Researcher: The target is bifunctional coenzyme PQQ synthesis protein C/D from Pseudonocardiaceae.

Target sequence: MAKPKLRTGVRLTYDRTRETHVLLFPEGVLVPNATAAAVLGLCDGEATVEEITASLGERYSGVRTQEVVALLEKLADRQVVRWT

Starting nanobody, numbered sequentially like the target: EVQLVESGGGLVKPGGSLRLSCAASGRISSDYGMAWFRQAPGKEREFVSAIIGSTFTRYADSVKGRFTISRDNAKNSLYLQMNSLRAEDTAVYYCAASDFGIISIRADAYDYWGQGTLVTVSS

Folding the sequences together gives this model.
Amino acid sequence: MAKPKLRTGVRLTYDRTRETHVLLFPEGVLVPNATAAAVLGLCDGEATVEEITASLGERYSGVRTQEVVALLEKLADRQVVRWT
Amino acid sequence: EVQLVESGGGLVKPGGSLRLSCAASGRISSDYGMAWFRQAPGKEREFVSAIIGSTFTRYADSVKGRFTISRDNAKNSLYLQMNSLRAEDTAVYYCAASDFGIISIRADAYDYWGQGTLVTVSS
Repeated sequence: MAKPKLRTGVRLTYDRTRETHVLLFPEGVLVPNATAAAVLGLCDGEATVEEITASLGERYSGVRTQEVVALLEKLADRQVVRWT
Repeated sequence: EVQLVESGGGLVKPGGSLRLSCAASGRISSDYGMAWFRQAPGKEREFVSAIIGSTFTRYADSVKGRFTISRDNAKNSLYLQMNSLRAEDTAVYYCAASDFGIISIRADAYDYWGQGTLVTVSS
């Protein structure tokens, strides 16, 4: 079972000046939308994709595992997330 | 489908200024990352500057203080104001965009690319 984790040097933080969450990594910056921010906040290497999807389903309607996987694959391709 | 078209390149003397424009056809969300890269003859393509929205910016060290990136989301356009130009700024400049709210010094973070516009800085 795949368990996503933020890669070393990646930090999710709140930018007070711009009043938004940002994810900082060595080669760049990601400004996530609300769904992506929620996914990234659960990427601790302990939760499976299925568990992350279930957790988001408690707060958002229409969340599908396929959409969460697609987002995580894009993040992995960009060296933000790794699979454990 | 997104297409990017750069303009504003040309011949300029050292110390001069140019303003590059990049028009996007098709929908690019104001939340997506856009960037400028450049490639000098015989060199690898290198990062120049990038922006998310209107306020999250990044610059290569070689251009900080001289170049300013901006975008006009209403016109779906990206700009690069280049001041205090030097011979080493001579290159083809490329506009790039991601379909994601990301900017990076790496070219592989971007999904769409323009054809480039030539900037020549020479006496």

Modeller: None of these binders has been made or assayed, so every structure and outcome is a prediction.

Researcher: What does R106Y, in the binder's CDR3 loop, do?

Modeller: It is predicted to impair binding severely. R106 lies against the target's E27 and forms a salt bridge with it, whereas the tyrosine variant has no reliable bound position. A flexible, positive side chain probably suits this acidic neighbour better than a neutral ring.

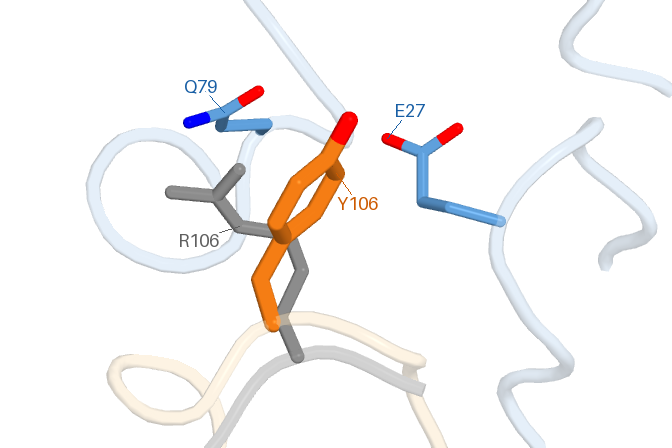
R106Y beside target E27 and Q79, with the old side chain gray, the new one orange and target residues blue. These views use one predicted model apiece and draw its polar contacts as dashes; the discussion ignores those that don't recur across predictions.

Researcher: What about T55W in CDR2, together with I105Y and A109Q in CDR3?

Modeller: By the model, that variant is less likely to bind than the start. W55 trades a backbone hydrogen bond to target R18 for packing against R18 and T20. Y105 keeps the contacts with target E27, and Q109 engages target R78. Meanwhile, binder F56 gains target V29 but loses R18 and T20, and binder R58 loses its bond to E27. The tryptophan may be displacing F56, though no swap is isolated here.

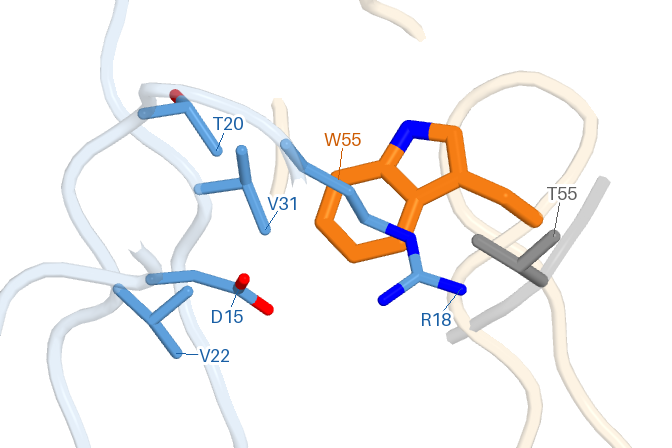
T55W with target D15, R18, T20, V22 and V31.

Researcher: And T55P, I102V and R106Y together?

Modeller: They make the binder far less likely to bind, by the model. No dependable complex emerges. The swaps touch T55's bond to target R18, I102's packing against target F25, L30 and R78, and the salt bridge to target E27. Since R106Y is so damaging alone, this says little about the other two.

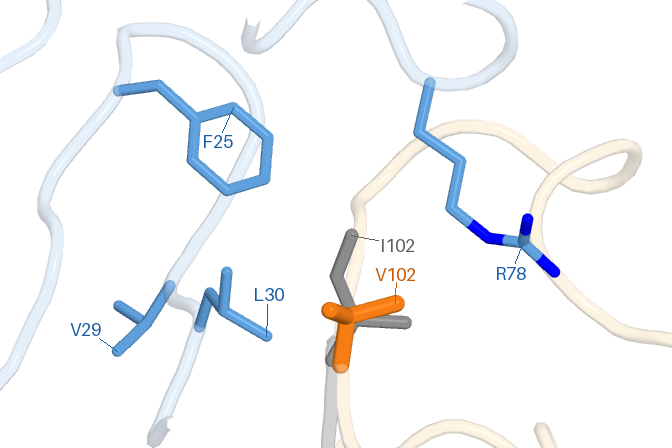
I102V laid onto the earlier design's pose, near target F25, V29, L30 and R78.

Researcher: How does G101P in CDR3 fare?

Modeller: It is predicted to improve binding, and the variant becomes the working design. Proline keeps glycine's backbone-to-backbone hydrogen bond with V31, on a target strand, although binder R106 loses its salt bridge to target E27. No new contact at 101 explains the gain. Proline restricts the backbone, so it may hold the loop in a shape that fits the strand.

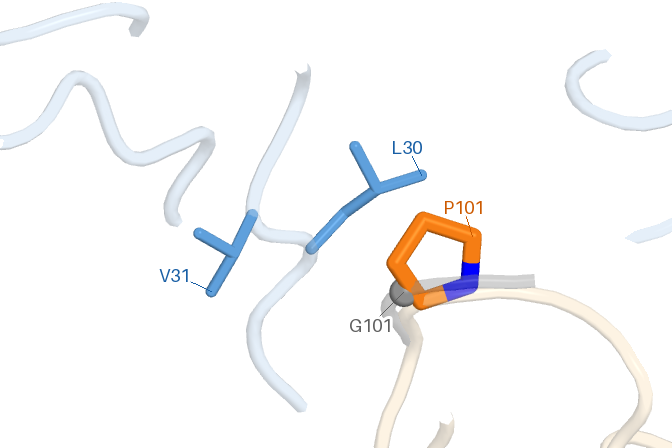
G101P beside target L30 and V31.

Researcher: With that proline in place, what does T55E do?

Modeller: Predicted binding is about the same, so threonine stays. In the working design, T55 already rests against target R18 and hydrogen bonds to it. Glutamate keeps the packing and the backbone bond, replacing the other hydrogen bond with a salt bridge, and binder R106 regains its bridge to target E27. Charge pairs may give little net benefit where water competes for them.

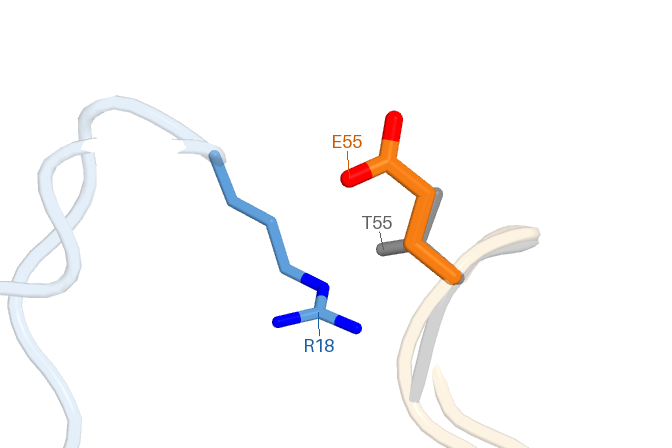
T55E next to target R18.

Researcher: What happens with R106K?

Modeller: The model finds it about as likely to bind, and the swap is not kept. Lysine lies against target E27 just as arginine does in the working design. Set beside the tyrosine result, this suggests that either long, positive side chain will serve.

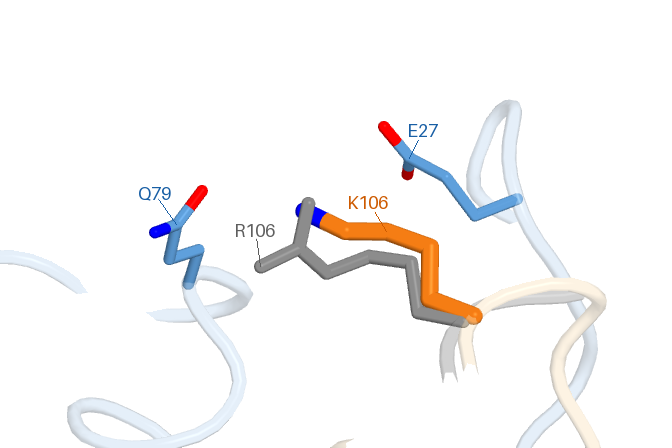
R106K with target E27 and Q79.

Researcher: And R58Y, in CDR2?

Modeller: That swap is predicted to impair binding. In the working design, R58 hydrogen bonds to the backbone of target P26. Tyrosine gives that up and leans on target V29 instead, which apparently does not repay the lost polar contact.

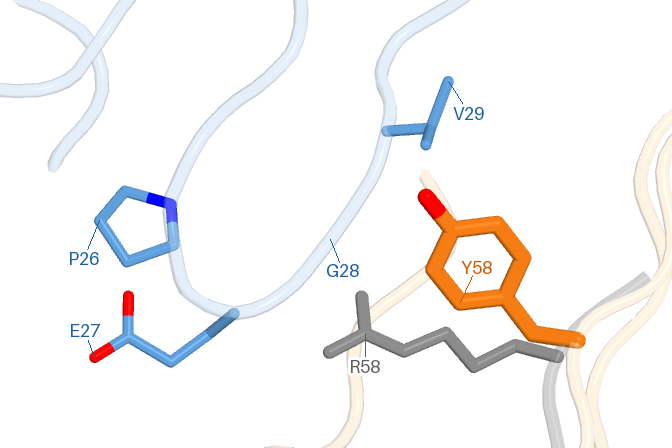
R58Y near target P26, E27, G28 and V29.

Researcher: What does the model make of T55D?

Modeller: It predicts essentially unchanged binding, so the working design stands. Like glutamate, aspartate keeps the backbone bond and packing with target R18 and exchanges a hydrogen bond for a salt bridge. Neither length of acid seems to offer more than threonine does.

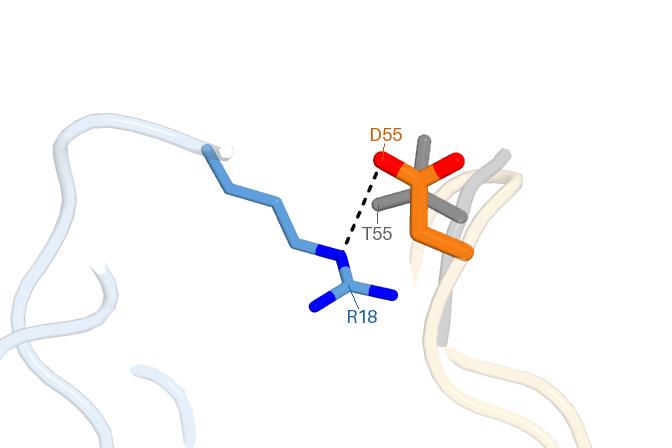
T55D next to target R18.

Researcher: Suppose F56V, R58M and I103F go in together.

Modeller: The binder is then much less likely to bind, by the model, which cannot place it with confidence. F56 normally nestles among target R18, T20, V22 and V31, a surface that valine is probably too small to cover. Methionine cannot reproduce R58's bond to target P26, and I103F adds bulk where the binder's backbone pairs with target V29. Any of these could contribute.

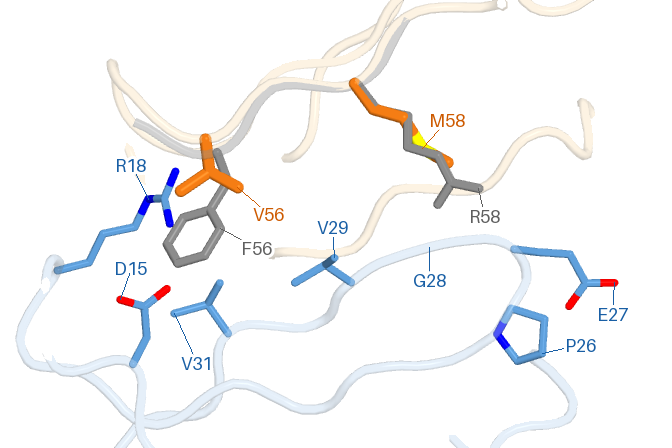
F56V and R58M laid onto the earlier design's pose, with target D15, R18, P26, E27, G28, V29 and V31.

Researcher: What about I103P alone?

Modeller: It is predicted to impair binding greatly. I103 makes a main-chain hydrogen bond with target V29, and the proline variant has no convincing docked arrangement. Proline lacks a backbone NH and often distorts strands, so it plausibly breaks this pairing, even though it suits position 101 nearby.

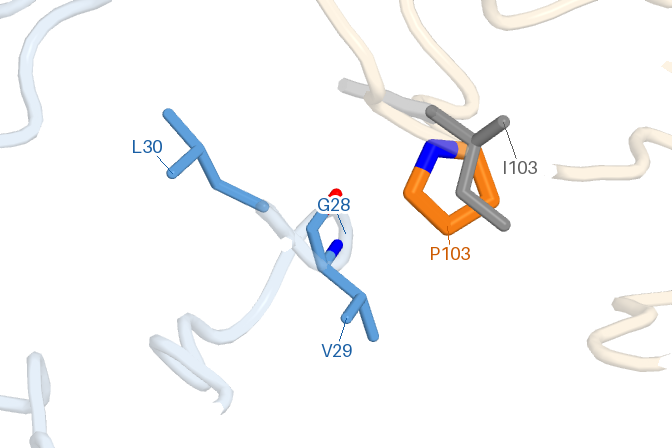
I103P laid onto the earlier design's pose, beside target G28, V29 and L30.

Researcher: How does a round with T55E, F100L and I105L turn out?

Modeller: This variant is more likely to bind, by the model, and all three swaps enter the working design. L100 keeps phenylalanine's contacts with target L30, K74 and R78 but drops L71 and L75. E55 only grazes target R18, and L105 keeps the backbone bond to target E27 with less packing.

Elsewhere, binder S98 gains a hydrogen bond to target R78, D99 a salt bridge to target K74, and I103 packing against target V29, while binder R58, I102 and S104 give up contacts. The smaller leucine may let CDR3 settle differently against the target helix, but the credit belongs to the set.

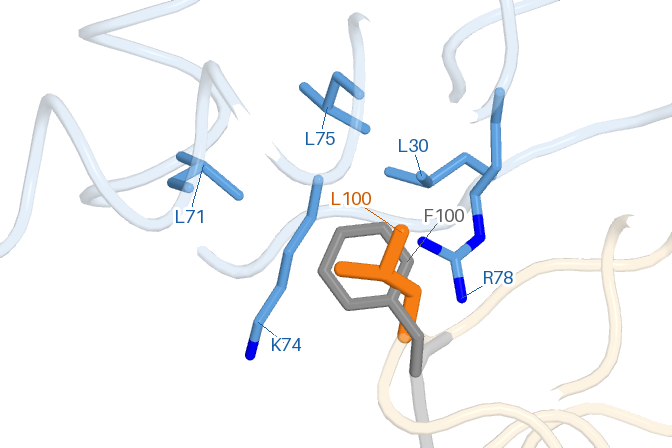
F100L among target L30, L71, K74, L75 and R78.

Researcher: From there, what do I52L, D99Y and I102N do?

Modeller: Together they are predicted to impair binding sharply, leaving no trustworthy pose. In the working design, I52 touches target V31, D99 forms salt bridges with target K74 and R78, and I102 sits against target F25 and L30. Tyrosine removes the charge, asparagine puts a polar group on a hydrophobic patch, and leucine changes the branching. Their separate costs are unknown.

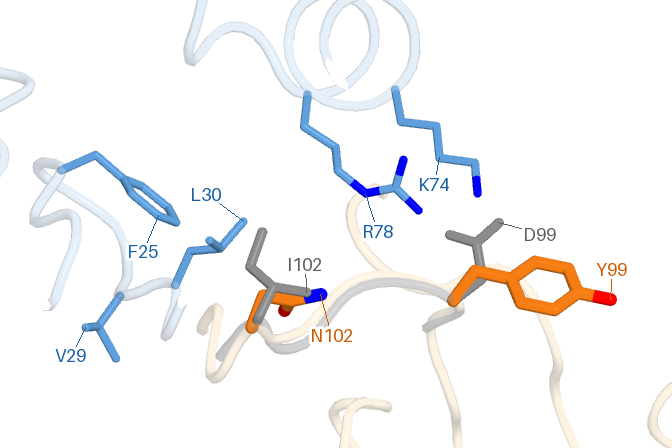
D99Y and I102N laid onto the earlier design's pose, with target F25, V29, L30, K74 and R78.

Researcher: And S104A, in CDR3?

Modeller: By the model, it leaves the binder far less likely to bind. Serine only brushes target F25, E27 and G28, and alanine brushes just E27, so direct contacts hardly explain this. However, binder D99 loses its bridge to target R78, and L100 comes away from target L30. The hydroxyl may support the shape of the loop.

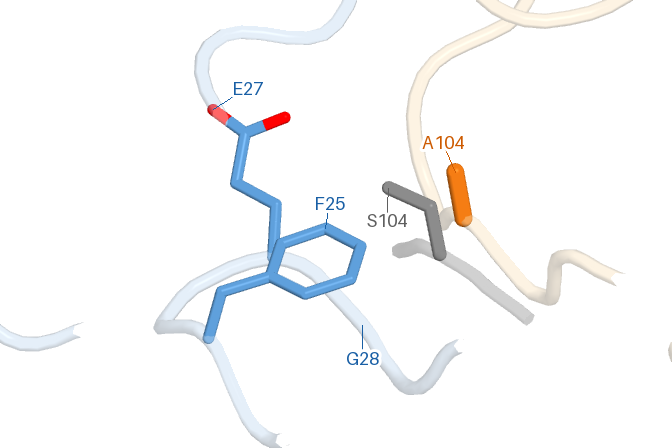
S104A near target F25, E27 and G28.

Researcher: What does G53T in CDR2 do?

Modeller: It is predicted to improve binding and joins the working design. Neither glycine nor threonine has a lasting contact with the target, but nearby binder E55 now rests against target R18. The effect is presumably indirect, perhaps a steadier CDR2 once the flexible glycine is gone.

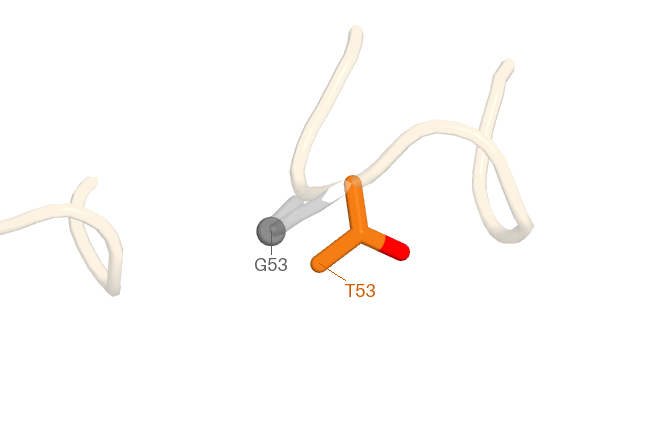
G53T, with no target residue close enough to be drawn.

Researcher: What if L105I restores the original isoleucine?

Modeller: The predicted effect is neutral, and leucine stays. Both residues now lie against target E27 and make the same backbone-to-backbone bond with it. That bond does not involve the side chain, which may be why the branching matters so little.

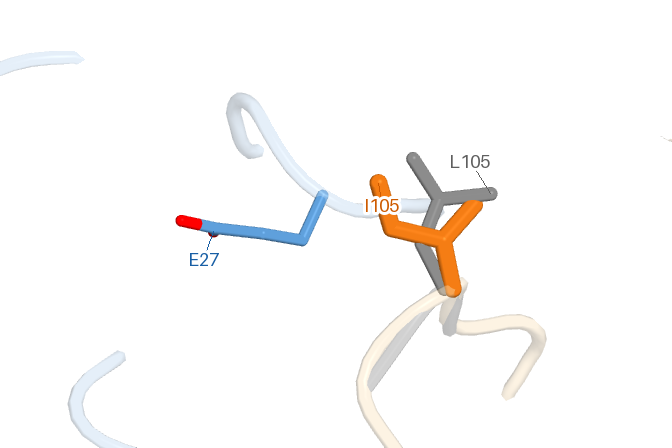
L105I beside target E27.

Researcher: How about I103F on its own?

Modeller: The model rates it much less likely to bind. Phenylalanine keeps both the backbone bond and the packing with target V29, and binder S104 even gains a bond to the backbone of target E27. The contacts do not explain the loss, though the ring may fit poorly beside the paired strands.

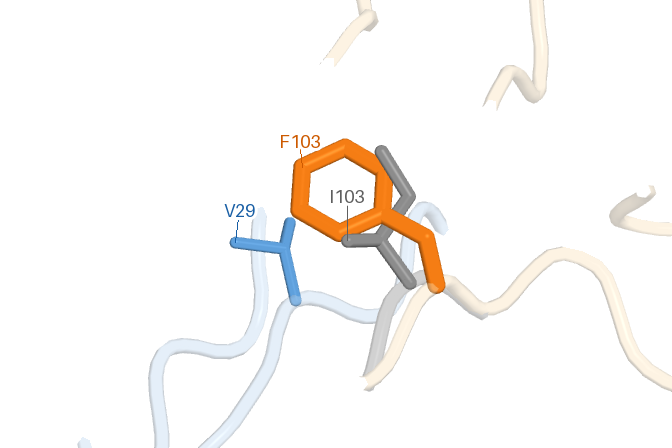
I103F beside target V29.

Researcher: And L100Q?

Modeller: That is predicted to impair binding heavily. Leucine presses against target L30, K74 and R78, whereas glutamine only skims those residues and L75. The target's leucines and the carbon stems of its lysine and arginine seem to form a greasy site, poorly suited to a polar amide.

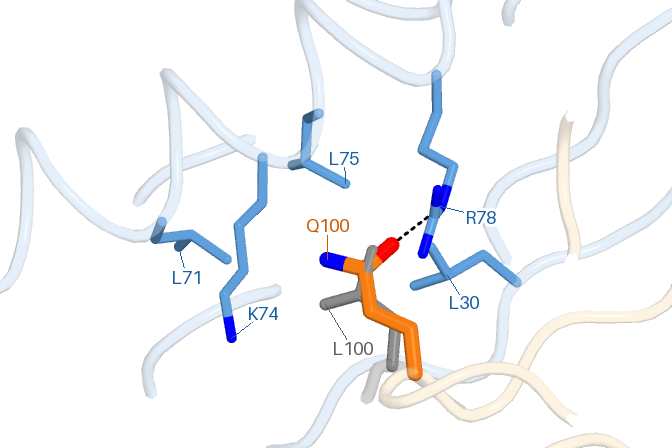
L100Q among target L30, L71, K74, L75 and R78.

Researcher: What comes of combining L100F, L105K and A109F?

Modeller: The combination is less likely to bind, by the model, and is not kept. F100 stays on target K74 but moves from L30 and R78 to A70 and L71. K105 retains the backbone bond to target E27 without the packing. F109 lies against target F25 and R78, and its backbone bond shifts from R78 to K74.

Binder R58, S104 and R106 gain contacts, but S98, D99 and D111 all lose their polar links to target R78. Losing that network may outweigh the gains, though no single swap can be blamed.

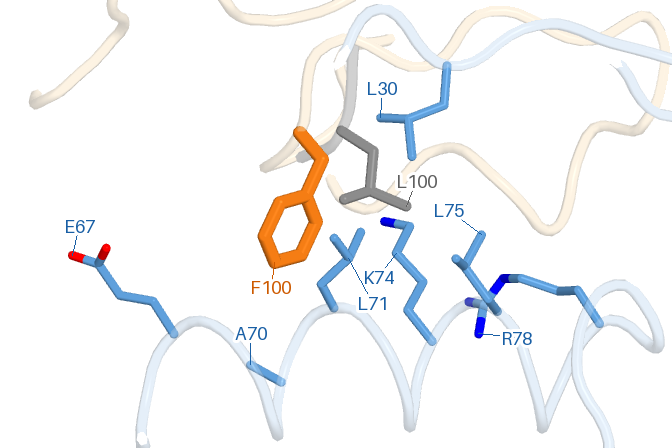
L100F with target L30, E67, A70, L71, K74, L75 and R78.

Researcher: Which design comes out best overall?

Modeller: The one carrying G53T, T55E, F100L, G101P and I105L. By the model, it is far more likely to bind than the start, and its interface is predicted with confidence.

Final sequence: EVQLVESGGGLVKPGGSLRLSCAASGRISSDYGMAWFRQAPGKEREFVSAIITSEFTRYADSVKGRFTISRDNAKNSLYLQMNSLRAEDTAVYYCAASDLPIISLRADAYDYWGQGTLVTVSS

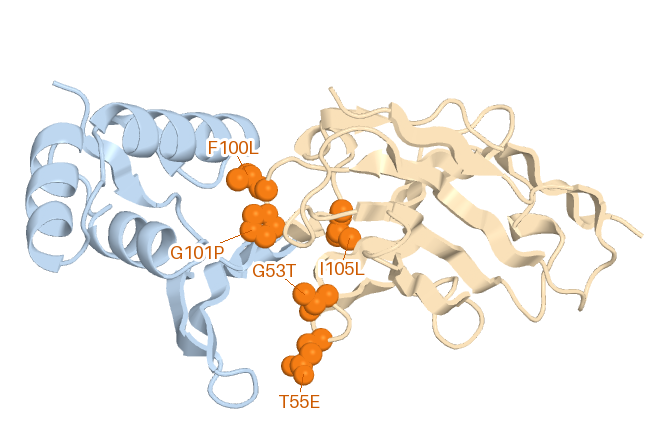
The whole final complex, with the target pale blue, the binder pale orange and side chains that differ from the start as orange spheres.

Researcher: So what does this target want from a binder?

Modeller: The predictions favor a CDR3 whose backbone pairs with target V31, V29 and E27 through binder positions 101, 103 and 105. They prefer proline at 101 and isoleucine at 103, and accept leucine or isoleucine at 105. Hydrophobic L100 and I102 cover the patch around target L30, while binder S98, D99 and D111 give target R78 polar and acidic partners, with D99 also reaching target K74. Serine is favored at 104, and a long, positive side chain at 106.

In CDR2, I52 and F56 cover target V31, with the ring extending to R18, T20 and V22. Threonine is preferred to glycine at 53, and position 55 accepts threonine or either acid.

The predictions argue against proline or phenylalanine at 103, glutamine at 100, alanine at 104, and tyrosine at 58 or 106. More tentatively, since the evidence comes from combined swaps, they discourage shrinking F56, making I102 polar, or adding bulk at the expense of the polar network around target R78.